Design review: a minibinder for [ribosomal protein bS18]-alanine N-acetyltransferase

The target is [ribosomal protein bS18]-alanine N-acetyltransferase from Rhodospirillales.

Target sequence: MTTIIDATPAHAGVIAALHEMSFDASGDHWDEKSVAEILAMPGAFGLLIDIDGQPAGFILARLAADEAEIISIGIVEQARRQGLASDLLAAVRQRVQAKESRHLFLEVATDNSGAEAFYVSHGFKACGRRKDYYRRKNGRVDALVMRLEPVD

Starting binder: SLRFRMSREEFREFMERMREENPDVIFWPYKNGDKEYYWFRFGDFWFLFRYDPDDDDFVVTIFNLL

This is the structural model for those sequences.
């Protein structure tokens, strides 16, 4: 059974752990303090998704004016390919829709073709590019800016 | 959250005992290179074991999910 719940500040540690496990190969880890700071931002919120009571993934997002941003989404490898990322994205879209006519956007590393394909499959389209946005071990990687227009 | 260390032998004994006493608890292992994690839920708590190759032991974190 899959369940989505609102994250509280007490869940910052859980989200940090899920982020570490989801992005282990990139070496880009957020500690509990960083997640707590994100959750404390105006308009920020997080969701957790469980499979059979076990934390399996998260999404962090922020609502600002008439725009919404997906800050990060992660699913642990053992829980991938079960539609959990799609379920989290749908839950964020419901929140965005409740605030009327919001444009949902995100940045994704250009070397992350899997994430790019995921967002394209959900209707996101590239609308910009930020040069040398992400730091990597041996250089920098551009960010692709992607946007989803509101749908009636 | 509560964090502490557990030797590899202590981890083996703990997991063996948990499986024997709690057959319905589902354990999720993950290994990729030197990265090794185990986690499970017991009641309102989430147990996460992260292998530390430098010390050859596990960092154990227990989260309250409520």
């Amino acid at each position: 059974m899959t369940t989505i719940i609102d994250a509280t500040p007490a869940h910052a540690g859980v989200i940090a752990a899920l982020h570490e496990m989801s992005f282990d190969a990139s070496g880009d880890h957020w500690d509990e303090k960083s997640v707590a700071e994100i959750l404390a931002m105006p308009g920020a919120f997080g969701l957790l998704i469980d499979i059979d009571g076990q934390p399996a993934g998260f999404i962090l997002a922020r609502l600002a004016a008439d725009e919404a941003e997906i800050i990060s989404i992660g699913i642990v490898e053992q829980a991938r390919r079960q539609g959990l990322a799609s379920d989290l994205l749908a839950a964020v879209r419901q929140r965005v829709q409740a605030k009327e006519s919001r444009h949902l956007f995100l940045e994704v590393a250009t070397d992350n073709s899997g994430a790019e394909a995921f967002y394209v499959s959900h209707g996101f389209k590239a609308c910009g590019r930020r040069k040398d946005y992400y730091r990597r071990k041996n250089g920098r990687v551009d960010a692709l800016v992607m946007r989803l227009e509101p749908v009636d | 959250s509560l964090r502490f260390r557990m030797s590899r032998e202590e981890f083996r004994e703990f997991m063996e005992r948990m499986r024997e006493e709690n057959p319905d608890v589902i354990f999720w292992p993950y290994k990729n290179g030197d990265k090794e994690y185990y986690w499970f839920r017991f009641g309102d708590f989430w147990f996460l074991f992260r292998y530390d190759p430098d010390d050859d032991d596990f960092v154990v974190t227990i989260f309250n999910l409520l």

All structures and binding effects here are computed predictions, not measurements.

Mutant 1. The predicted effect of F40→N and L48→F on binding, judged against the starting design, is a reduction. Both binder positions lie in strands: F40 originally grazes target Q54, and L48 rests against the helical target residue M21. The mutant cannot be placed on the target with confidence, so contacts offer no explanation. The starting design remains the current lead.

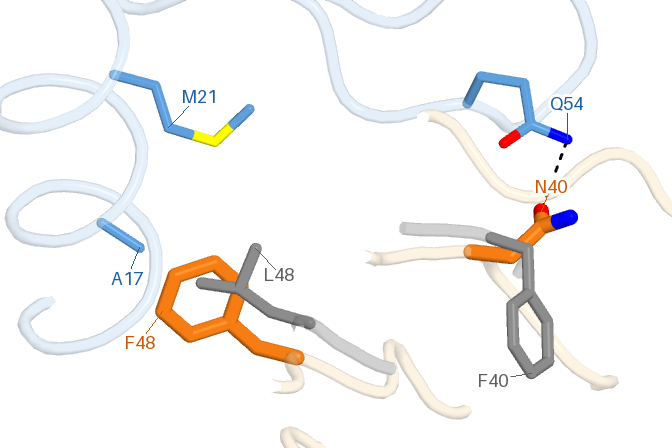
L48→F and F40→N near target A17, M21 and Q54, with old side chains gray, new ones orange and target residues blue. The close-ups each come from a single predicted structure, whose polar contacts are dashed; the text counts only contacts that most of the models share.

Mutant 2. Swapped into the current lead, I26→N, K31→F and W39→M greatly boost predicted binding. On the binder's third strand, W39 covers target M21 and V76, whereas M39 reaches V14, A17, L18, M21 and P55 in a shifted pose. Flexible methionine plausibly fits this hydrophobic patch better than a rigid indole. F31 adds a backbone hydrogen bond to target Q78, while loop residue 26 loses its own to Q54. The credit cannot be divided, and all three mutations enter the current lead.

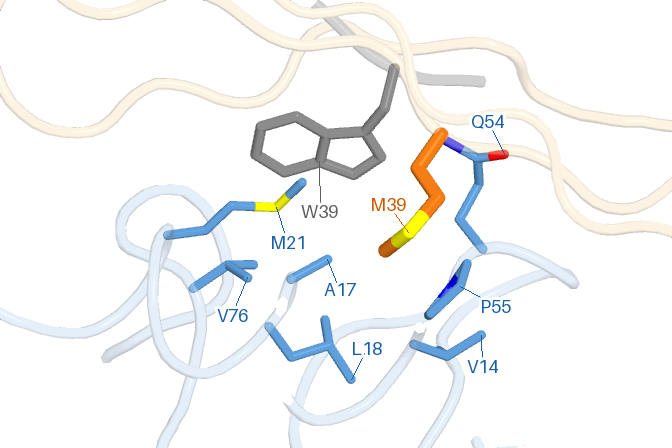
W39→M with target V14, A17, L18, M21, P55 and V76.

Mutant 3. For N26→Y, P29→S and F31→A, the prediction is weaker binding than the current lead. Y26 leans on target D52 and S29 preserves the loop's backbone bond to Q78, but A31 loses contact. The pose shifts, pulling binder Y30 away from target M21, P55 and V76, which may outweigh the added loop packing.

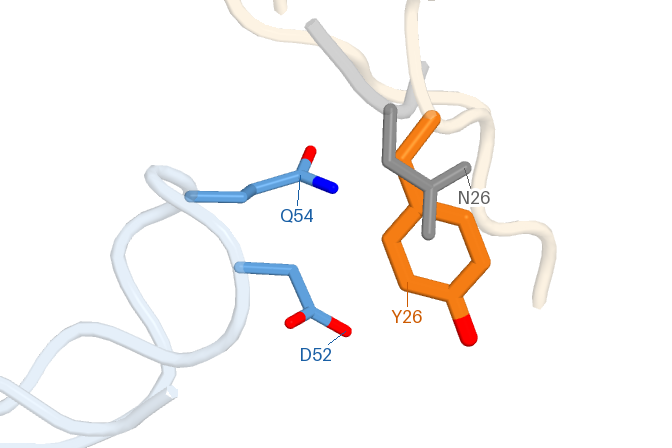
N26→Y beside target D52 and Q54.

Mutant 4. Comparing F27→V, P29→Q and L48→Q with the current lead, predicted binding favors the lead. V27 gives up a marginal contact, and Q29 keeps the backbone bond to target Q78. Where L48 sits against target A17, glutamine only skims A17 and M21. A polar amide probably suits that nonpolar helix face poorly.

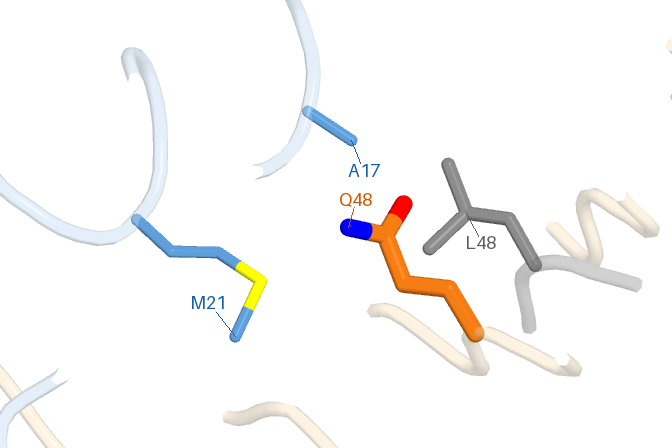
L48→Q facing target A17 and M21.

Mutant 5. Introducing F40→L and L48→Q sharply lowers predicted affinity. Position 40 merely brushes target Q54 with either side chain, and Q48 again fails to settle against A17. Binder G33 also loses its backbone bond to target E77. The repeat casts suspicion on glutamine at 48, though F40→L could contribute through the binder's own fold.

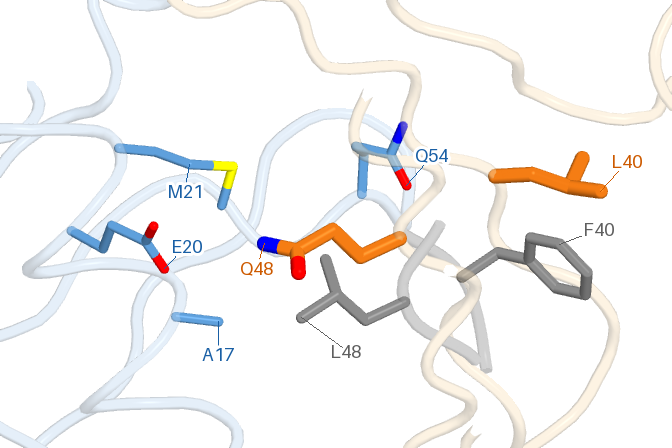
L48→Q and F40→L with target A17, E20, M21 and Q54.

Mutant 6. The pair F31→Q and N32→H, on the second strand, is predicted to be about binding-neutral. Q31 drops the backbone bond to target Q78, and H32 trades hydrogen bonds to the E20 and F23 backbone for glancing contact with D24 and E77. New packing by binder W28 on target I51 and A56 may compensate. The current lead stays.

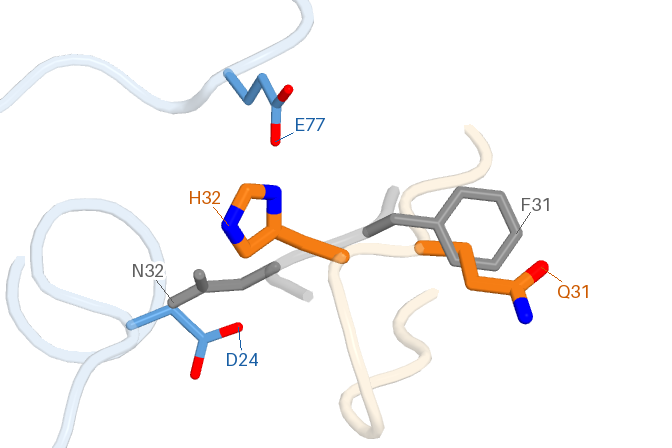
N32→H and F31→Q near target D24 and E77, with the old binder overlaid on the new pose.

Mutant 7. The computed effect of F27→H, P29→K and N64→S is roughly neutral, and none is kept. H27 loses a faint contact with target Q54, and S64 stays at the fringe of A10. K29 bonds to target Q78 through its backbone, as proline does, so these side chains seem to matter little here.

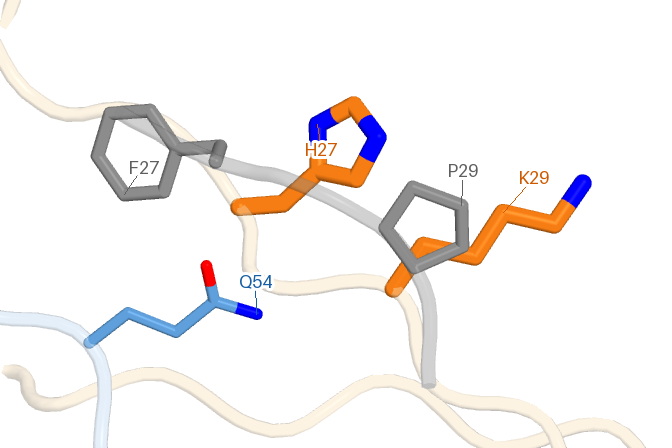
P29→K and F27→H, with target Q54.

Mutant 8. Placed in the current lead, R50→N and F63→Y severely impair predicted binding. Short, neutral N50 loses the fourth strand's salt bridge to target E20, while Y63 on the fifth strand extends its packing from G13 to V14. Binder N32 and G33 lose contacts too. The cost could come from these losses or from placing a hydroxyl against a nonpolar surface.

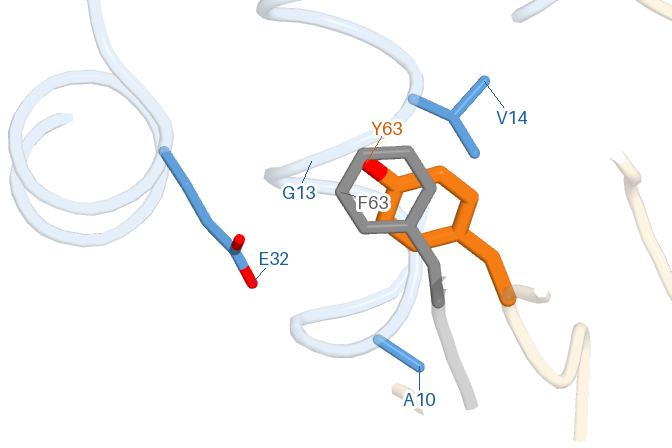
F63→Y with target A10, G13, V14 and E32.

Mutant 9. With F27→L, Y37→F and L48→I, modelled binding is weaker than in the current lead. F37 still lies against target E20 and M21 but lacks the hydroxyl that bonds to E20. Branched I48 contacts target M21 instead of A17, and L27 makes no lasting contact. Either strand mutation could be responsible.

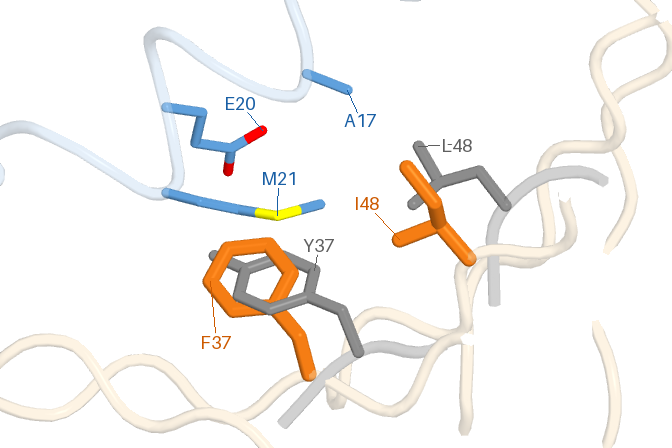
Y37→F and L48→I against target A17, E20 and M21.

Mutant 10. Setting F27→L and R41→Y against the current lead, the predicted advantage goes to the mutant. R41 has no stable partner in the lead, whereas Y41 hydrogen-bonds to target D50 and lies against D50 and P55. Its ring and hydroxyl appear well matched to neighboring proline and aspartate. L27 stays off the target, making Y41 the likelier contributor, though it is not tested alone. Both mutations are carried forward.

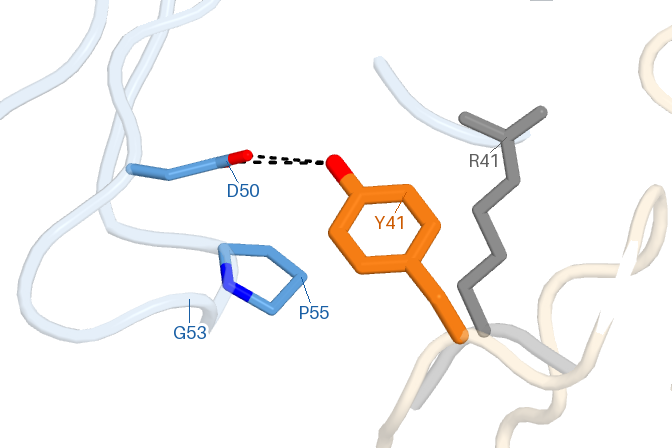
R41→Y with target D50, G53 and P55.

Mutant 11. Introducing W28→S, K35→R and Y37→F lowers predicted affinity. Position 28 has no stable target contact before or after. R35, unlike the lysine, bonds to the backbone of target E20 and F23, but F37 again forfeits the hydrogen bond to E20. Y37→F is a recurring suspect, although removing the large W28 might also unsettle the binder's loop.

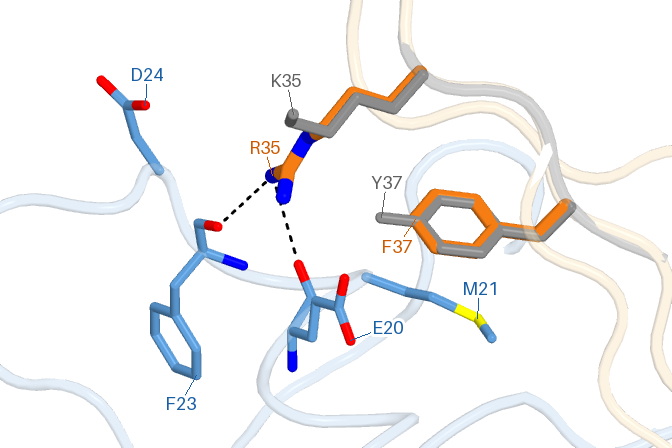
Y37→F and K35→R near target E20, M21, F23 and D24.

Mutant 12. Together, Y30→N, K35→R and W46→V are a predicted gain for binding. Position 30 exchanges packing on target V76 for a hydrogen bond to Q54. On the fourth strand, V46 keeps target V14 and P55 but releases A17, and R35 has no stable partner. Binder N26, W28 and Y41 gain hydrogen bonds to target D52, Q54 and G53, respectively, suggesting that smaller side chains let this edge seat more closely. The bond from binder Y37 to target E20 disappears, so it seems dispensable. All three mutations join the current lead.

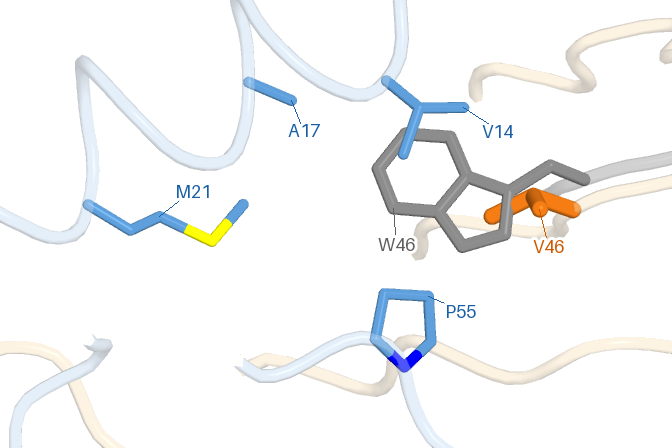
W46→V with target V14, A17, M21 and P55.

Mutant 13. The predicted effect of L27→Y, F31→R and Y37→I is a large reduction in binding. Y27 and R31 remain peripheral, and I37 still contacts target M21 while adding E20. The clearer change is indirect: binder N26, W28 and N30 lose hydrogen bonds to target D52 and Q54. That probably matters, but the contacts do not reveal which mutation causes it.

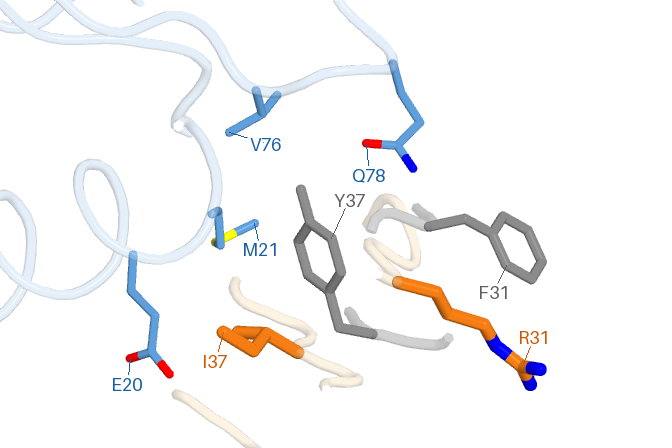
Y37→I and F31→R with target E20, M21, V76 and Q78.

Mutant 14. Swapped into the current lead, F31→Y, Y41→F and L48→F leave predicted binding essentially unaltered and are not kept. F41 loses the hydrogen bond to target D50 but retains packing on D50, G53 and P55 and backbone pairing with G53. The ring may therefore matter more than the hydroxyl, although added packing by Y31 on target Q78 and F48 on A17 could mask a cost.

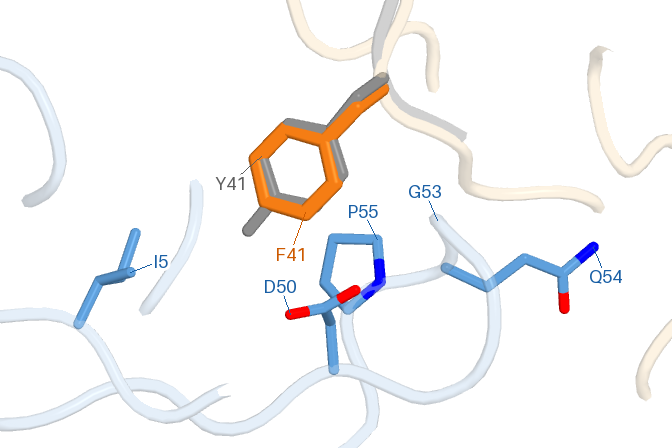
Y41→F among target I5, D50, G53, Q54 and P55.

Mutant 15. For Y37→F, Y41→R and R50→K, binding is predicted to weaken. F37 still covers target M21, and K50 preserves the salt bridge to E20. R41 forms a salt bridge with target D50 but gives up the packing and backbone pairing with G53, while binder N26 and N30 lose bonds to the same region. Charge pairing appears not to replace the aromatic fit.

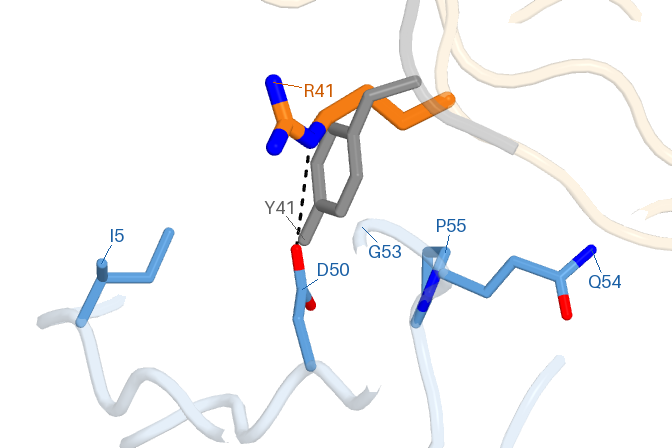
Y41→R among target I5, D50, G53, Q54 and P55.

Mutant 16. Comparing F31→M, R50→Y and L66→V with the current lead gives roughly a tie in predicted binding, so the lead stays. M31 gains a backbone bond to target Q78, and terminal V66 grazes A10 as leucine does. Y50 abandons the salt bridge to target E20 without an evident net penalty, so that bridge alone is unlikely to explain mutant 8.

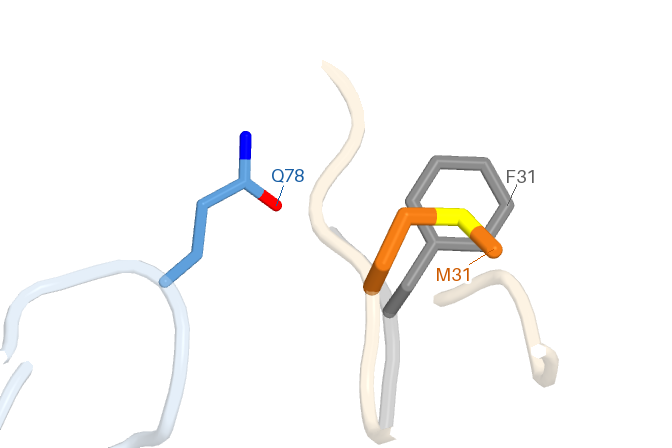
F31→M beside target Q78.

Mutant 17. Introducing F31→K, M39→W and F40→L greatly lowers predicted affinity. K31 rests on target Q78, and L40 loses its light contact with G53, Q54 and P55. W39 retains target V14, L18 and P55 and adds M21 and a backbone bond to Q54, yet binder W28 and Y41 lose their bonds to Q54 and G53. The indole may prop the surfaces apart, consistent with mutant 2, but F40→L also appears in the poorly performing mutant 5.

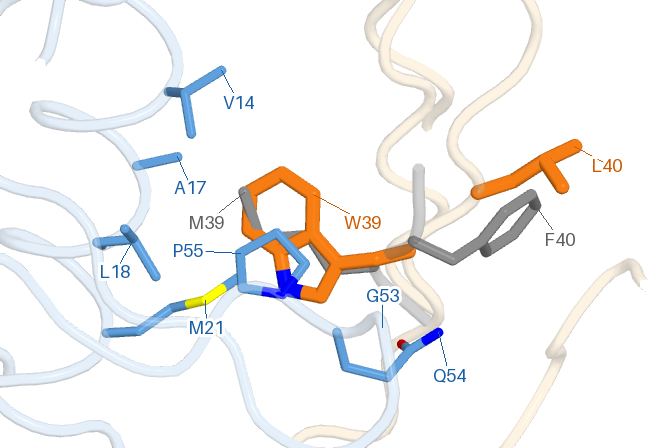
M39→W and F40→L with target V14, L18, M21, G53, Q54 and P55.

The best design overall is mutant 12, carrying I26→N, F27→L, Y30→N, K31→F, K35→R, W39→M, R41→Y and W46→V. It is predicted to bind far better than the starting design, with a confidently modelled interface.

Final binder: SLRFRMSREEFREFMERMREENPDVNLWPNFNGDREYYMFYFGDFVFLFRYDPDDDDFVVTIFNLL

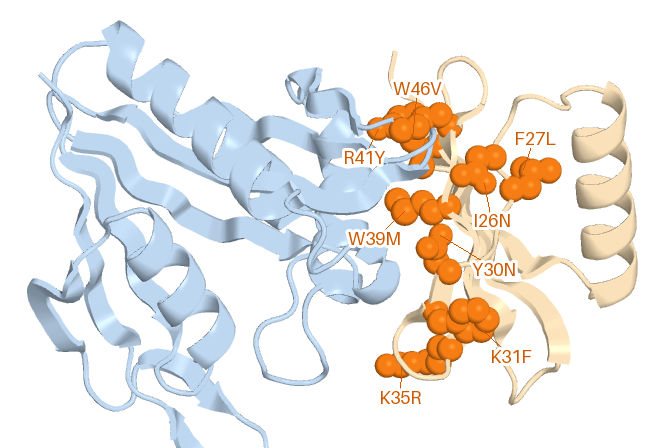
The final complex, with the target pale blue, the binder pale orange and side chains that differ from the start as orange spheres.

The predictions favor a binder that covers the target's hydrophobic patch at V14, L18, M21 and P55 with nonpolar side chains: flexible methionine at 39, compact valine at 46, and leucine, or possibly phenylalanine, at 48. Binder Y37 and F63 flank this patch, on target M21 and on G13 and V14. Beside it, the predictions favor an aromatic ring at 41 against target D50, G53 and P55, with asparagines at 26 and 30 and the backbone of 28 hydrogen-bonding to target D52 and Q54. The salt bridge from binder R50 to target E20 appears optional, and positions 27, 29, 64 and 66 tolerate at least some substitutions.

Since mutations are only tested in combination, the cautions are provisional. The predictions argue against glutamine at 48, a return to tryptophan at 39 or arginine at 41, a positive charge at 31, and replacing Y37 or F40, even though F40 makes little contact with the target.